# A Minibinder at the Surface of a GspE N-Terminal Domain

Target sequence: MVADSGIFVNKKGRLGEILLNRKMVVRKQLSRALNIQKKDKRFIGEILTTLGFVSEKDVVAALSAQCKLPYIAIDQYDIKQEVLNIIPRQIAFKYCVVPLDCVGNILSIAMSNPLDFSVLQELKQDTSCEIVPFISTRMEIDHALNNLYGGN

Starting binder, 90 residues: QDEEESVAKVIQALKKILERLIETNDKPEFPDFLLDFVEAMEEVIKGEEEEDDGDDDSDDFQQYMKRFFKRNPPPYLLAVIRIYLRILQQ

The predicted pose of the binder on its target:
């Protein structure tokens, strides 16, 4: 499956190269998304998905390979209320993260943009926990935030 | 030495979980992601074959994760195993 993952994960713009190598996009599609990104500072993965060139699951697979982080389908996991309470609603929505589990001082979270390293540092400081990130799609994160925090 | 044996046992447990997920075929997207993750973790633990001394700031996240794995491999791996086991058992 993955024969030479170390080479793929250590360069800027790596998501685009991973998508090309996996034949999920062609060079013309990537170039169009990169031109849009020059004016719109969203993740290239979001731009490609919005243009319909890749699926969110393809982007997650590529990010997982790039960042060496596991994927989770949040809706398949029952999050205990005590874990949900560790990250207040305002913080969860601000950083777009969902707490999953806490064992001792290890706090597992779901996030869609693991390349936003500052979120991991701020959560570590605010919670005094070691943060274990999982990757989920932006749609999964938004759905979970509204279901877990937004109903009242 | 004891830490290396603990990491190896956790990796074997992850591989067994992956084998069960593939065998059941109930959640096909999990085995592919988990296999990629386990393979990436094995490379980080072996670590030294492609170590990059570069000063490229775009690699800060990868360097953070590499150091995190070396400092806390059993607790991190156990957290991942715990979540996947609960998904499988639900």
């Amino acid at each position: 499956m993955v024969a030479d993952s170390g080479i793929f994960v250590n360069k800027k713009g790596r998501l685009g190269e991973i998508l090309l190598n996996r034949k999920m996009v062609v060079r013309k599609q990537l170039s169009r998304a990169l031109n849009i990104q020059k004016k719109d500072k969203r993740f290239i993965g979001e731009i490609l998905t919005t243009l319909g060139f890749v699926s969110e699951k393809d982007v997650v697979a590529a990010l997982s390979a790039q960042c060496k982080l596991p994927y989770i389908a949040i809706d398949q996991y029952d999050i205990k209320q005590e874990v949900l309470n560790i990250i207040p609603r305002q913080i969860a929505f601000k950083y777009c993260v969902v707490p999953l589990d806490c064992v001792g001082n290890i706090l597992s979270i779901a996030m869609s943009n693991p390349l936003d390293f500052s979120v991991l540092q701020e959560l570590k400081q605010d919670t005094s926990c070691e943060i274990v990130p999982f990757i989920s799609t932006r749609m999964e994160i938004d759905h979970a935030l509204n279901n877990l925090y937004g109903g009242n | 030495q004891d830490e290396e044996e603990s990491v190896a046992k956790v990796i074997q447990a992850l591989k067994k979980i992956l084998e069960r997920l593939i065998e059941t075929n109930d959640k096909p997207e999990f085995p592919d992601f988990l296999l990629d993750f386990v393979e990436a973790m094995e490379e980080v633990i072996k670590g030294e074959e492609e170590e990059d001394d570069g000063d490229d700031d775009s690699d800060d996240f990868q360097q953070y994760m590499k150091r995190f794995f070396k400092r806390n491999p059993p607790p991190y791996l156990l957290a991942v195993i715990r979540i996947y086991l609960r998904i499988l058992q639900q």

## The site

The target was a type II secretion system protein GspE N-terminal domain-containing protein from unclassified Candidatus Omnitrophota, possibly one domain of it. The site included a loop running from K68 to A73, strands bearing I106, V132 and F134, and a helix bearing F117, with charged residues such as K57 and D101 nearby. The binder met it with helices 2, 3 and 4 and adjoining loops.

All structures and binding effects described here were computed, and none was measured in a laboratory. Each round placed mutations in the template, the best design up to that point.

## Helices 2 and 4 against the loop and strands

Round 1 evaluated F33->Q with F37->L, and this binder was predicted to bind more weakly than the template. Both phenylalanines lay in helix 2, F33 against the target's V60, A61 and Y71, and F37 against K68, L69 and P70. The variant could not be placed reliably. Trading two rings for an amide and a smaller branched chain probably cost nonpolar contact, though the two effects were inseparable.

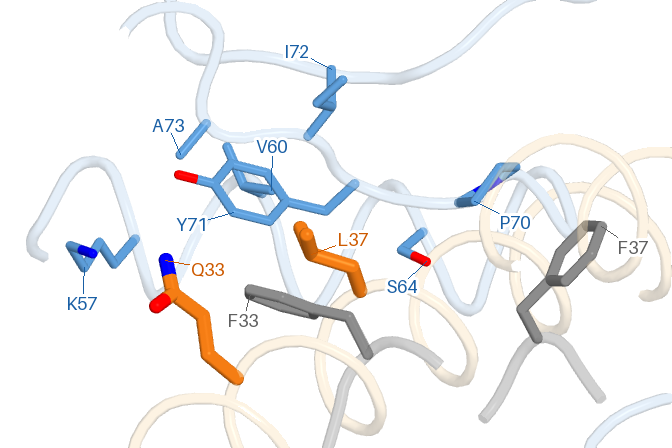
F33->Q and F37->L overlaid on the earlier pose near target V60, P70 and Y71, with old side chains gray, new ones orange and target residues blue. Throughout, dashed lines are the polar contacts of just the one model drawn; the text goes by what most predictions agree on, which may be fewer bonds.

Once F33->L and R86->E were in the sequence, in round 2, predicted affinity was lower. No dependable pose emerged. Leucine kept position 33 nonpolar but lacked the ring that had met target Y71. In helix 4, R86 had hydrogen-bonded to target Y77 and formed a salt bridge with D101, which glutamate would be expected to repel. Either mutation could have been responsible.

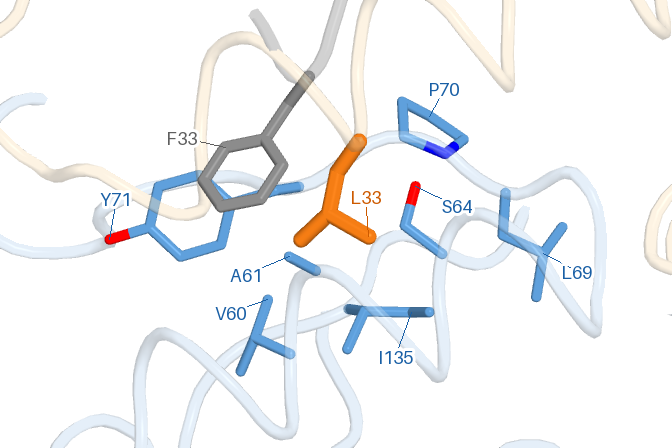
F33->L overlaid on the earlier pose, beside target V60, A61 and Y71.

In round 3, A79->N seemed to hurt predicted binding. This helix 4 alanine had only grazed the target's I106 and S108, and the variant's position was uncertain. A lightly contacting residue may still have little room, and a larger, polar amide could have fitted poorly against the strand.

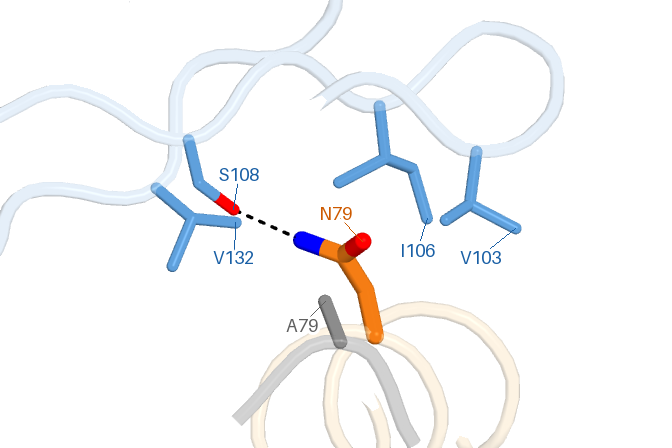
A79->N among target V103, I106, S108 and V132.

With F37->M in place, in round 4, modelled binding was weaker than for the template. The complex had no trustworthy geometry. Methionine is hydrophobic but flexible, so this single mutation suggested that the target's K68, L69 and P70 preferred a broad, rigid ring, in keeping with the leucine variant.

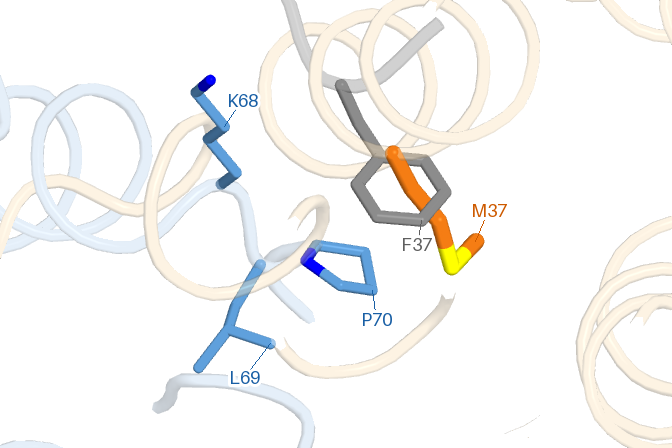
F37->M overlaid on the earlier pose, next to target K68, L69 and P70.

## Helix 4 along Y71, Y77 and D101

Round 5 evaluated Y84->M, and this binder was expected to bind more weakly than the template. The binder's Y84 had rested on target P70 while hydrogen-bonding to the backbone of Y71. Methionine offers neither a ring to stack on proline nor a hydroxyl, a plausible reason for the loss, although no reliable pose was available to confirm it.

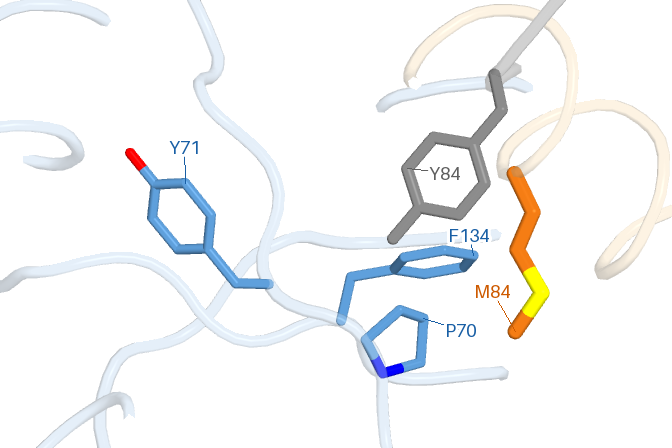
Y84->M beside target P70, Y71 and F134.

Once S58->D and Y84->T were introduced, in round 6, computed affinity was lower. The binding mode was again unresolved. S58, in helix 3, had merely brushed target K12, so an acid there held no obvious hazard. Threonine retained a hydroxyl at position 84 but was probably too short to reach the target backbone. None of the first six variants was kept.

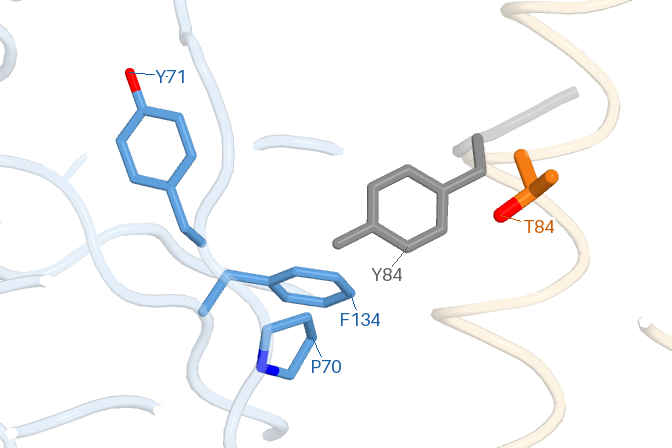
Y84->T with target P70, Y71 and F134.

In round 7, R82->N with R86->K seemed to help predicted binding greatly. Both helix 4 arginines had formed salt bridges with target D101, but both also lay close to the positive charge of target K80. Afterward, N82 hydrogen-bonded to D101, while K86 kept a salt bridge to it and still lay against Y77. Neither was crowded against K80.

Relief of that repulsion may have outweighed the hydrogen bonds lost from binder positions 86 and 90, though neither mutation could be credited alone. Farther away, the binder's L34 gained contact with target Y71 as F30 lost it. Both mutations entered the template.

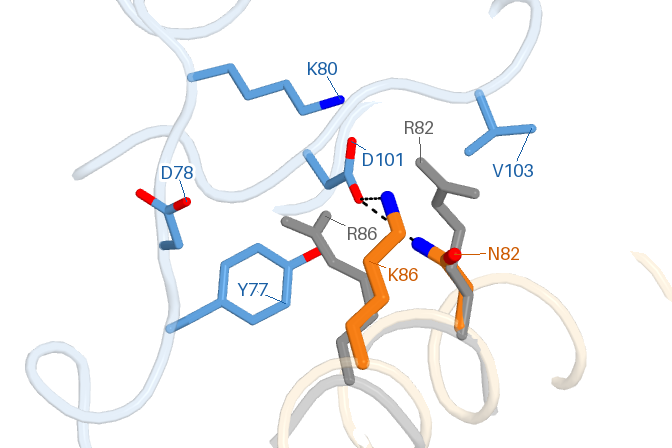
R82->N and R86->K near target Y77, K80 and D101.

With I87->Y in place, in round 8, predicted binding was much weaker than for the template. I87, late in helix 4, had nestled against the target's Q76 and Y77. The variant found no convincing fit, perhaps because a long aromatic side chain could not occupy a space suited to compact isoleucine.

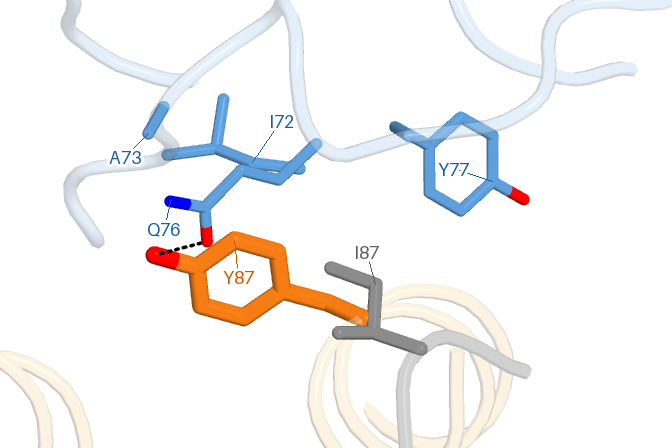
I87->Y among target I72, A73, Q76 and Y77.

## The loop before helix 2, and helices 3 and 4

Round 9 evaluated E29->R with D60->A, and this binder was predicted to bind more strongly than the template. In the loop before helix 2, E29 had touched target A73, whereas R29 lay along Q76 and hydrogen-bonded to it. In helix 3, D60 had hardly reached target F117, whereas A60 packed against it. The binder's Q90 also regained a hydrogen bond to the Q76 backbone.

Arginine's reach and the removal of an acid beside an aromatic ring could each have helped. The pair was carried forward.

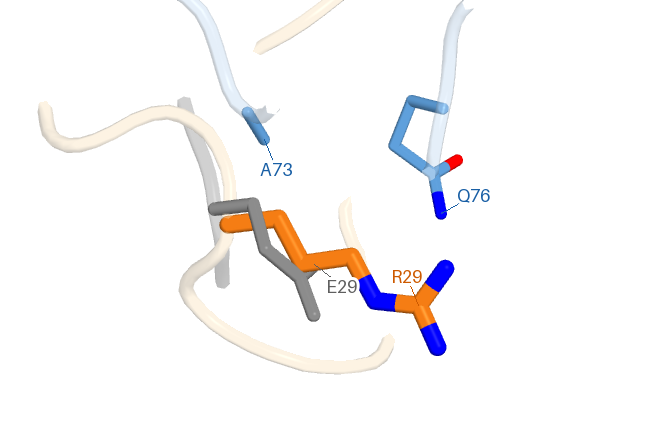
E29->R beside target A73 and Q76.

Once F68->Q and I87->Y were in the sequence, in round 10, expected affinity was far lower. F68, in helix 3, had covered the target's E130 and V132, and the variant could not be positioned with confidence. Because tyrosine at position 87 had already been costly alone, this result said little about the glutamine.

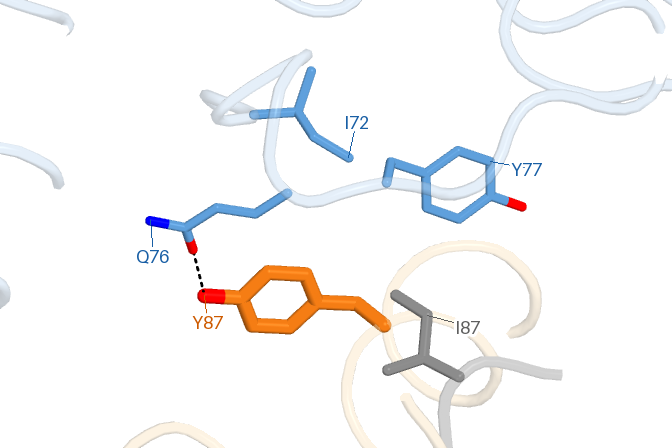
I87->Y with target I72, Q76 and Y77.

In round 11, F37->I with I83->L seemed to hurt modelled binding severely. Isoleucine removed the ring from the target's K68 to P70 stretch, as leucine and methionine had. I83, in helix 4, had sat among target Y77, S108 and F134, where leucine's different branching might have mattered. With no settled pose, the loss could not be apportioned.

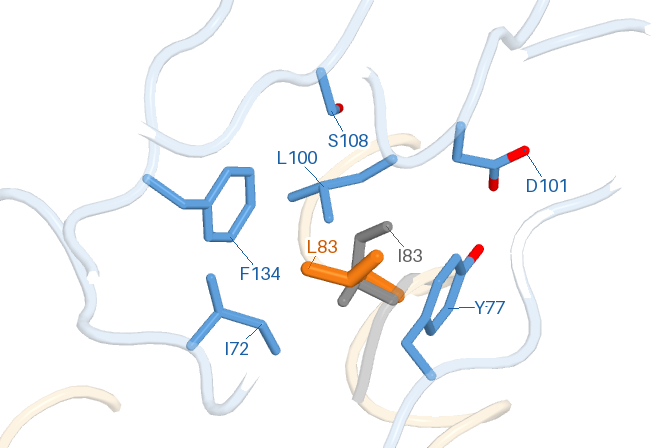
I83->L among target I72, Y77, S108 and F134.

With P75->T in place, in round 12, predicted binding was stronger than for the template. Both proline and threonine, early in helix 4, touched target I106, so the local contacts did not explain the gain. Elsewhere, the backbone of binder P28 gained a hydrogen bond to target K57, and R29 replaced F30 against target A73. Releasing proline's backbone constraint may have let the binder settle differently. T75 joined the template.

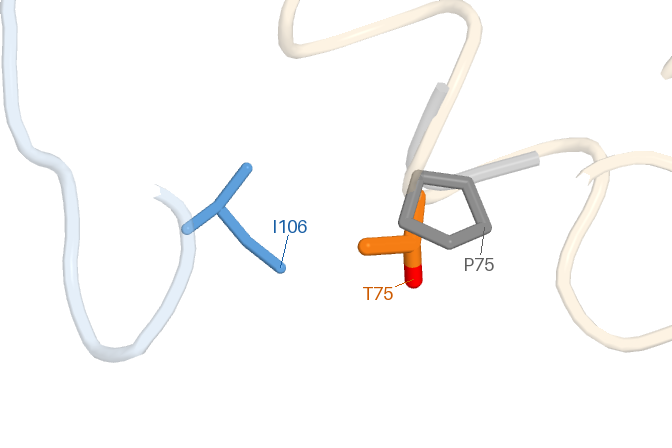
P75->T next to target I106.

## The strand surface and the F117 patch

Round 13 evaluated D59->Q with I83->F, and this binder was computed to bind far more weakly than the template. D59, in helix 3, had been at the fringe of target R14, while I83 was enclosed by target I72, Y77, S108 and F134. The pose became uncertain. Phenylalanine may have overfilled that space, although losing an acid near R14 could also have contributed.

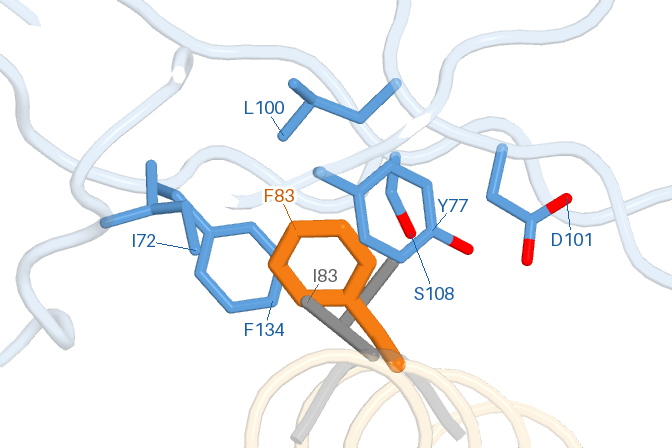
I83->F surrounded by target I72, Y77, S108 and F134.

Once Y64->V and A79->H were introduced, in round 14, predicted affinity was much lower. Y64, in helix 3, had lain against the target's F117 and L120, a nonpolar patch that valine would struggle to span. Histidine, like asparagine earlier, added bulk and polarity at position 79, close to target I106, S108 and V132. Both explanations remained tentative, as no credible complex was obtained.

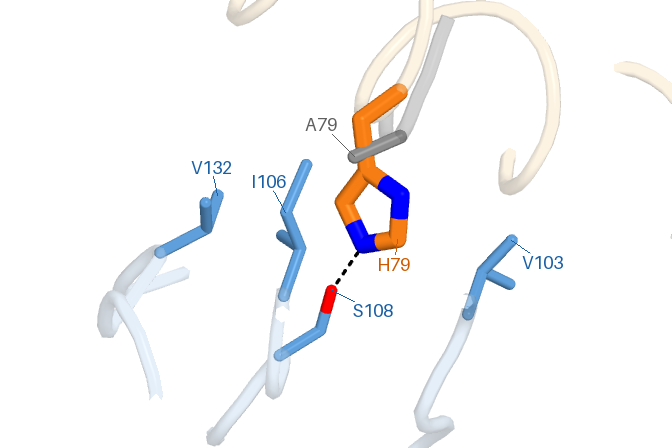
A79->H facing target V103, I106, S108 and V132.

In round 15, F68->Q alone seemed to hurt predicted binding badly. The binder's phenylalanine had packed against target E130 and V132, but glutamine made no lasting contact. Binder A79 now touched V132, while P28 lost its hydrogen bond to target K57 and R29 left A73. The ring evidently supplied nonpolar coverage of the strand that an amide could not, and may have steadied the whole binder.

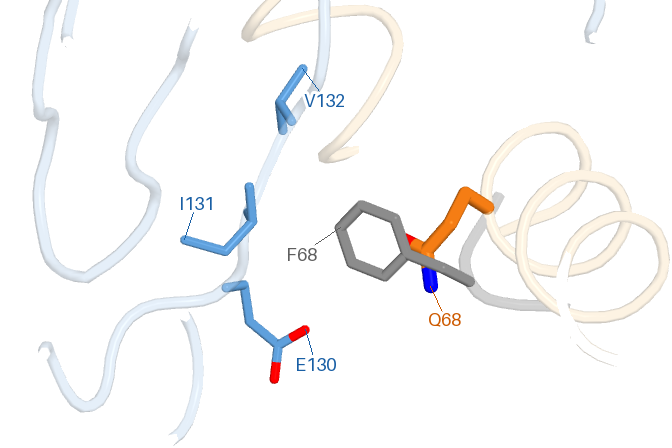
F68->Q beside target E130, I131 and V132.

## Around Y71 and Q76

With L34->F in place, in round 16, modelled binding was far weaker than for the template. The new phenylalanine in helix 2 touched target Y71 just as leucine had, but binder P31 lost its contact with that tyrosine. The larger ring may have displaced its neighbor, though this change hardly accounted for the size of the drop.

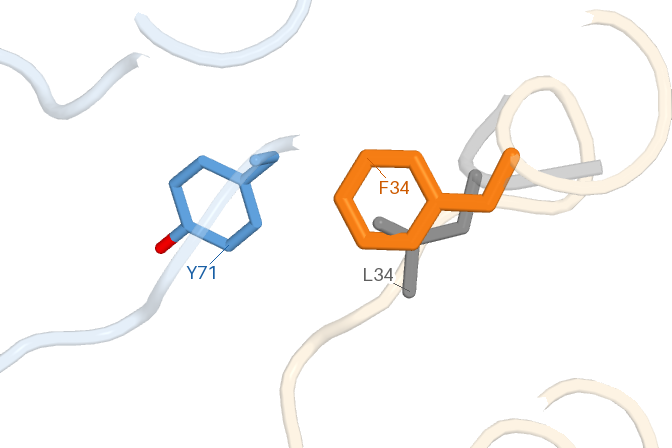
L34->F against target Y71.

Round 17 evaluated F30->T with I83->V, and this binder was expected to bind much more weakly than the template. The loop residue F30 had leaned on target Q76, and I83 had filled the space among I72, Y77, S108 and F134. Both replacements were smaller and could have left gaps, but the variant's placement was too doubtful to show which mattered.

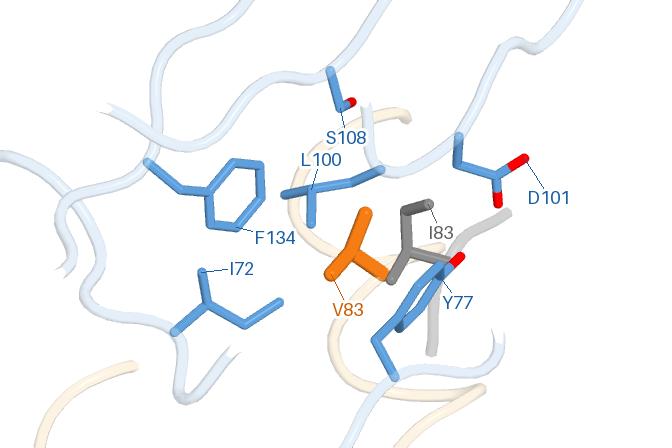
I83->V among target I72, Y77, S108 and F134.

Once R29->K and D59->Y were in the sequence, in round 18, predicted affinity was lower. By then, R29 lay against target A73 and Q76 and formed a salt bridge with D75. Neither K29 nor Y59 held a persistent target contact. Binder F30 returned to A73, and P28 lost its bond to K57. Charge alone may not have replaced arginine's broad guanidinium group, although the tyrosine's share was unknown.

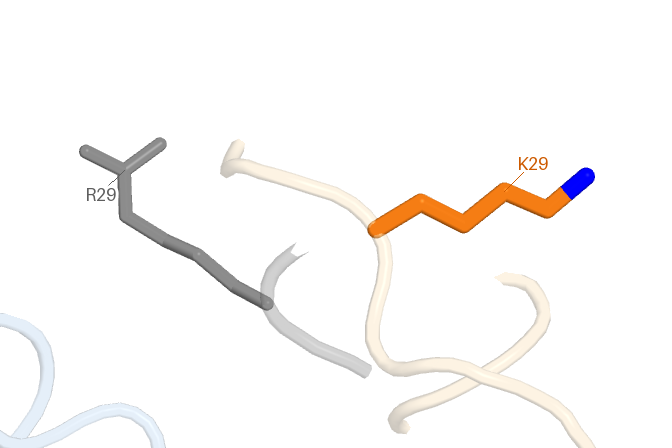
R29->K with the old binder overlaid on the new pose and no target residue near enough to be drawn.

## The assembled interface

The best design was the template from round 12, carrying E29->R, D60->A, P75->T, R82->N and R86->K. It was predicted to bind far better than the starting binder, with a confidently modelled interface.

Final binder: QDEEESVAKVIQALKKILERLIETNDKPRFPDFLLDFVEAMEEVIKGEEEEDDGDDDSDAFQQYMKRFFKRNPPTYLLAVINIYLKILQQ

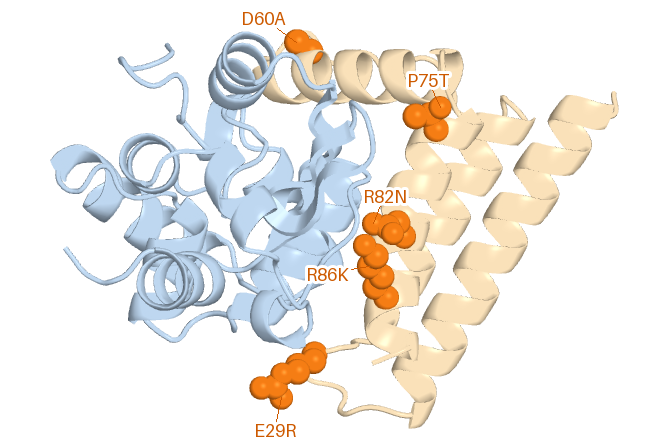
The whole final complex, with the target pale blue, the binder pale orange and side chains that differ from the start as orange spheres.

The predictions favored keeping the binder's aromatic residues on the target's nonpolar surfaces. Single mutations supported F37 on the K68 to P70 stretch, F68 on V132, and Y84 on P70 with its hydrogen bond to the Y71 backbone. F30, F33 and Y64 were changed only in pairs, so the evidence for them was less direct. F61 and M65 made nonpolar contacts but were never varied.

Beside these rings, the predictions favored modest side chains: leucine at 34, alanine at 79 and isoleucine at 87, where larger residues fared worse, and threonine over proline at 75. Isoleucine also appeared preferable at 83, though every substitution there had a partner.

At the polar edges, the predictions favored N82 with K86 facing target D101, and R29 near target D75 and Q76 together with A60 in helix 3. They argued against stripping rings from the core, adding bulk at close contacts, and clustering arginines beside the target's K80.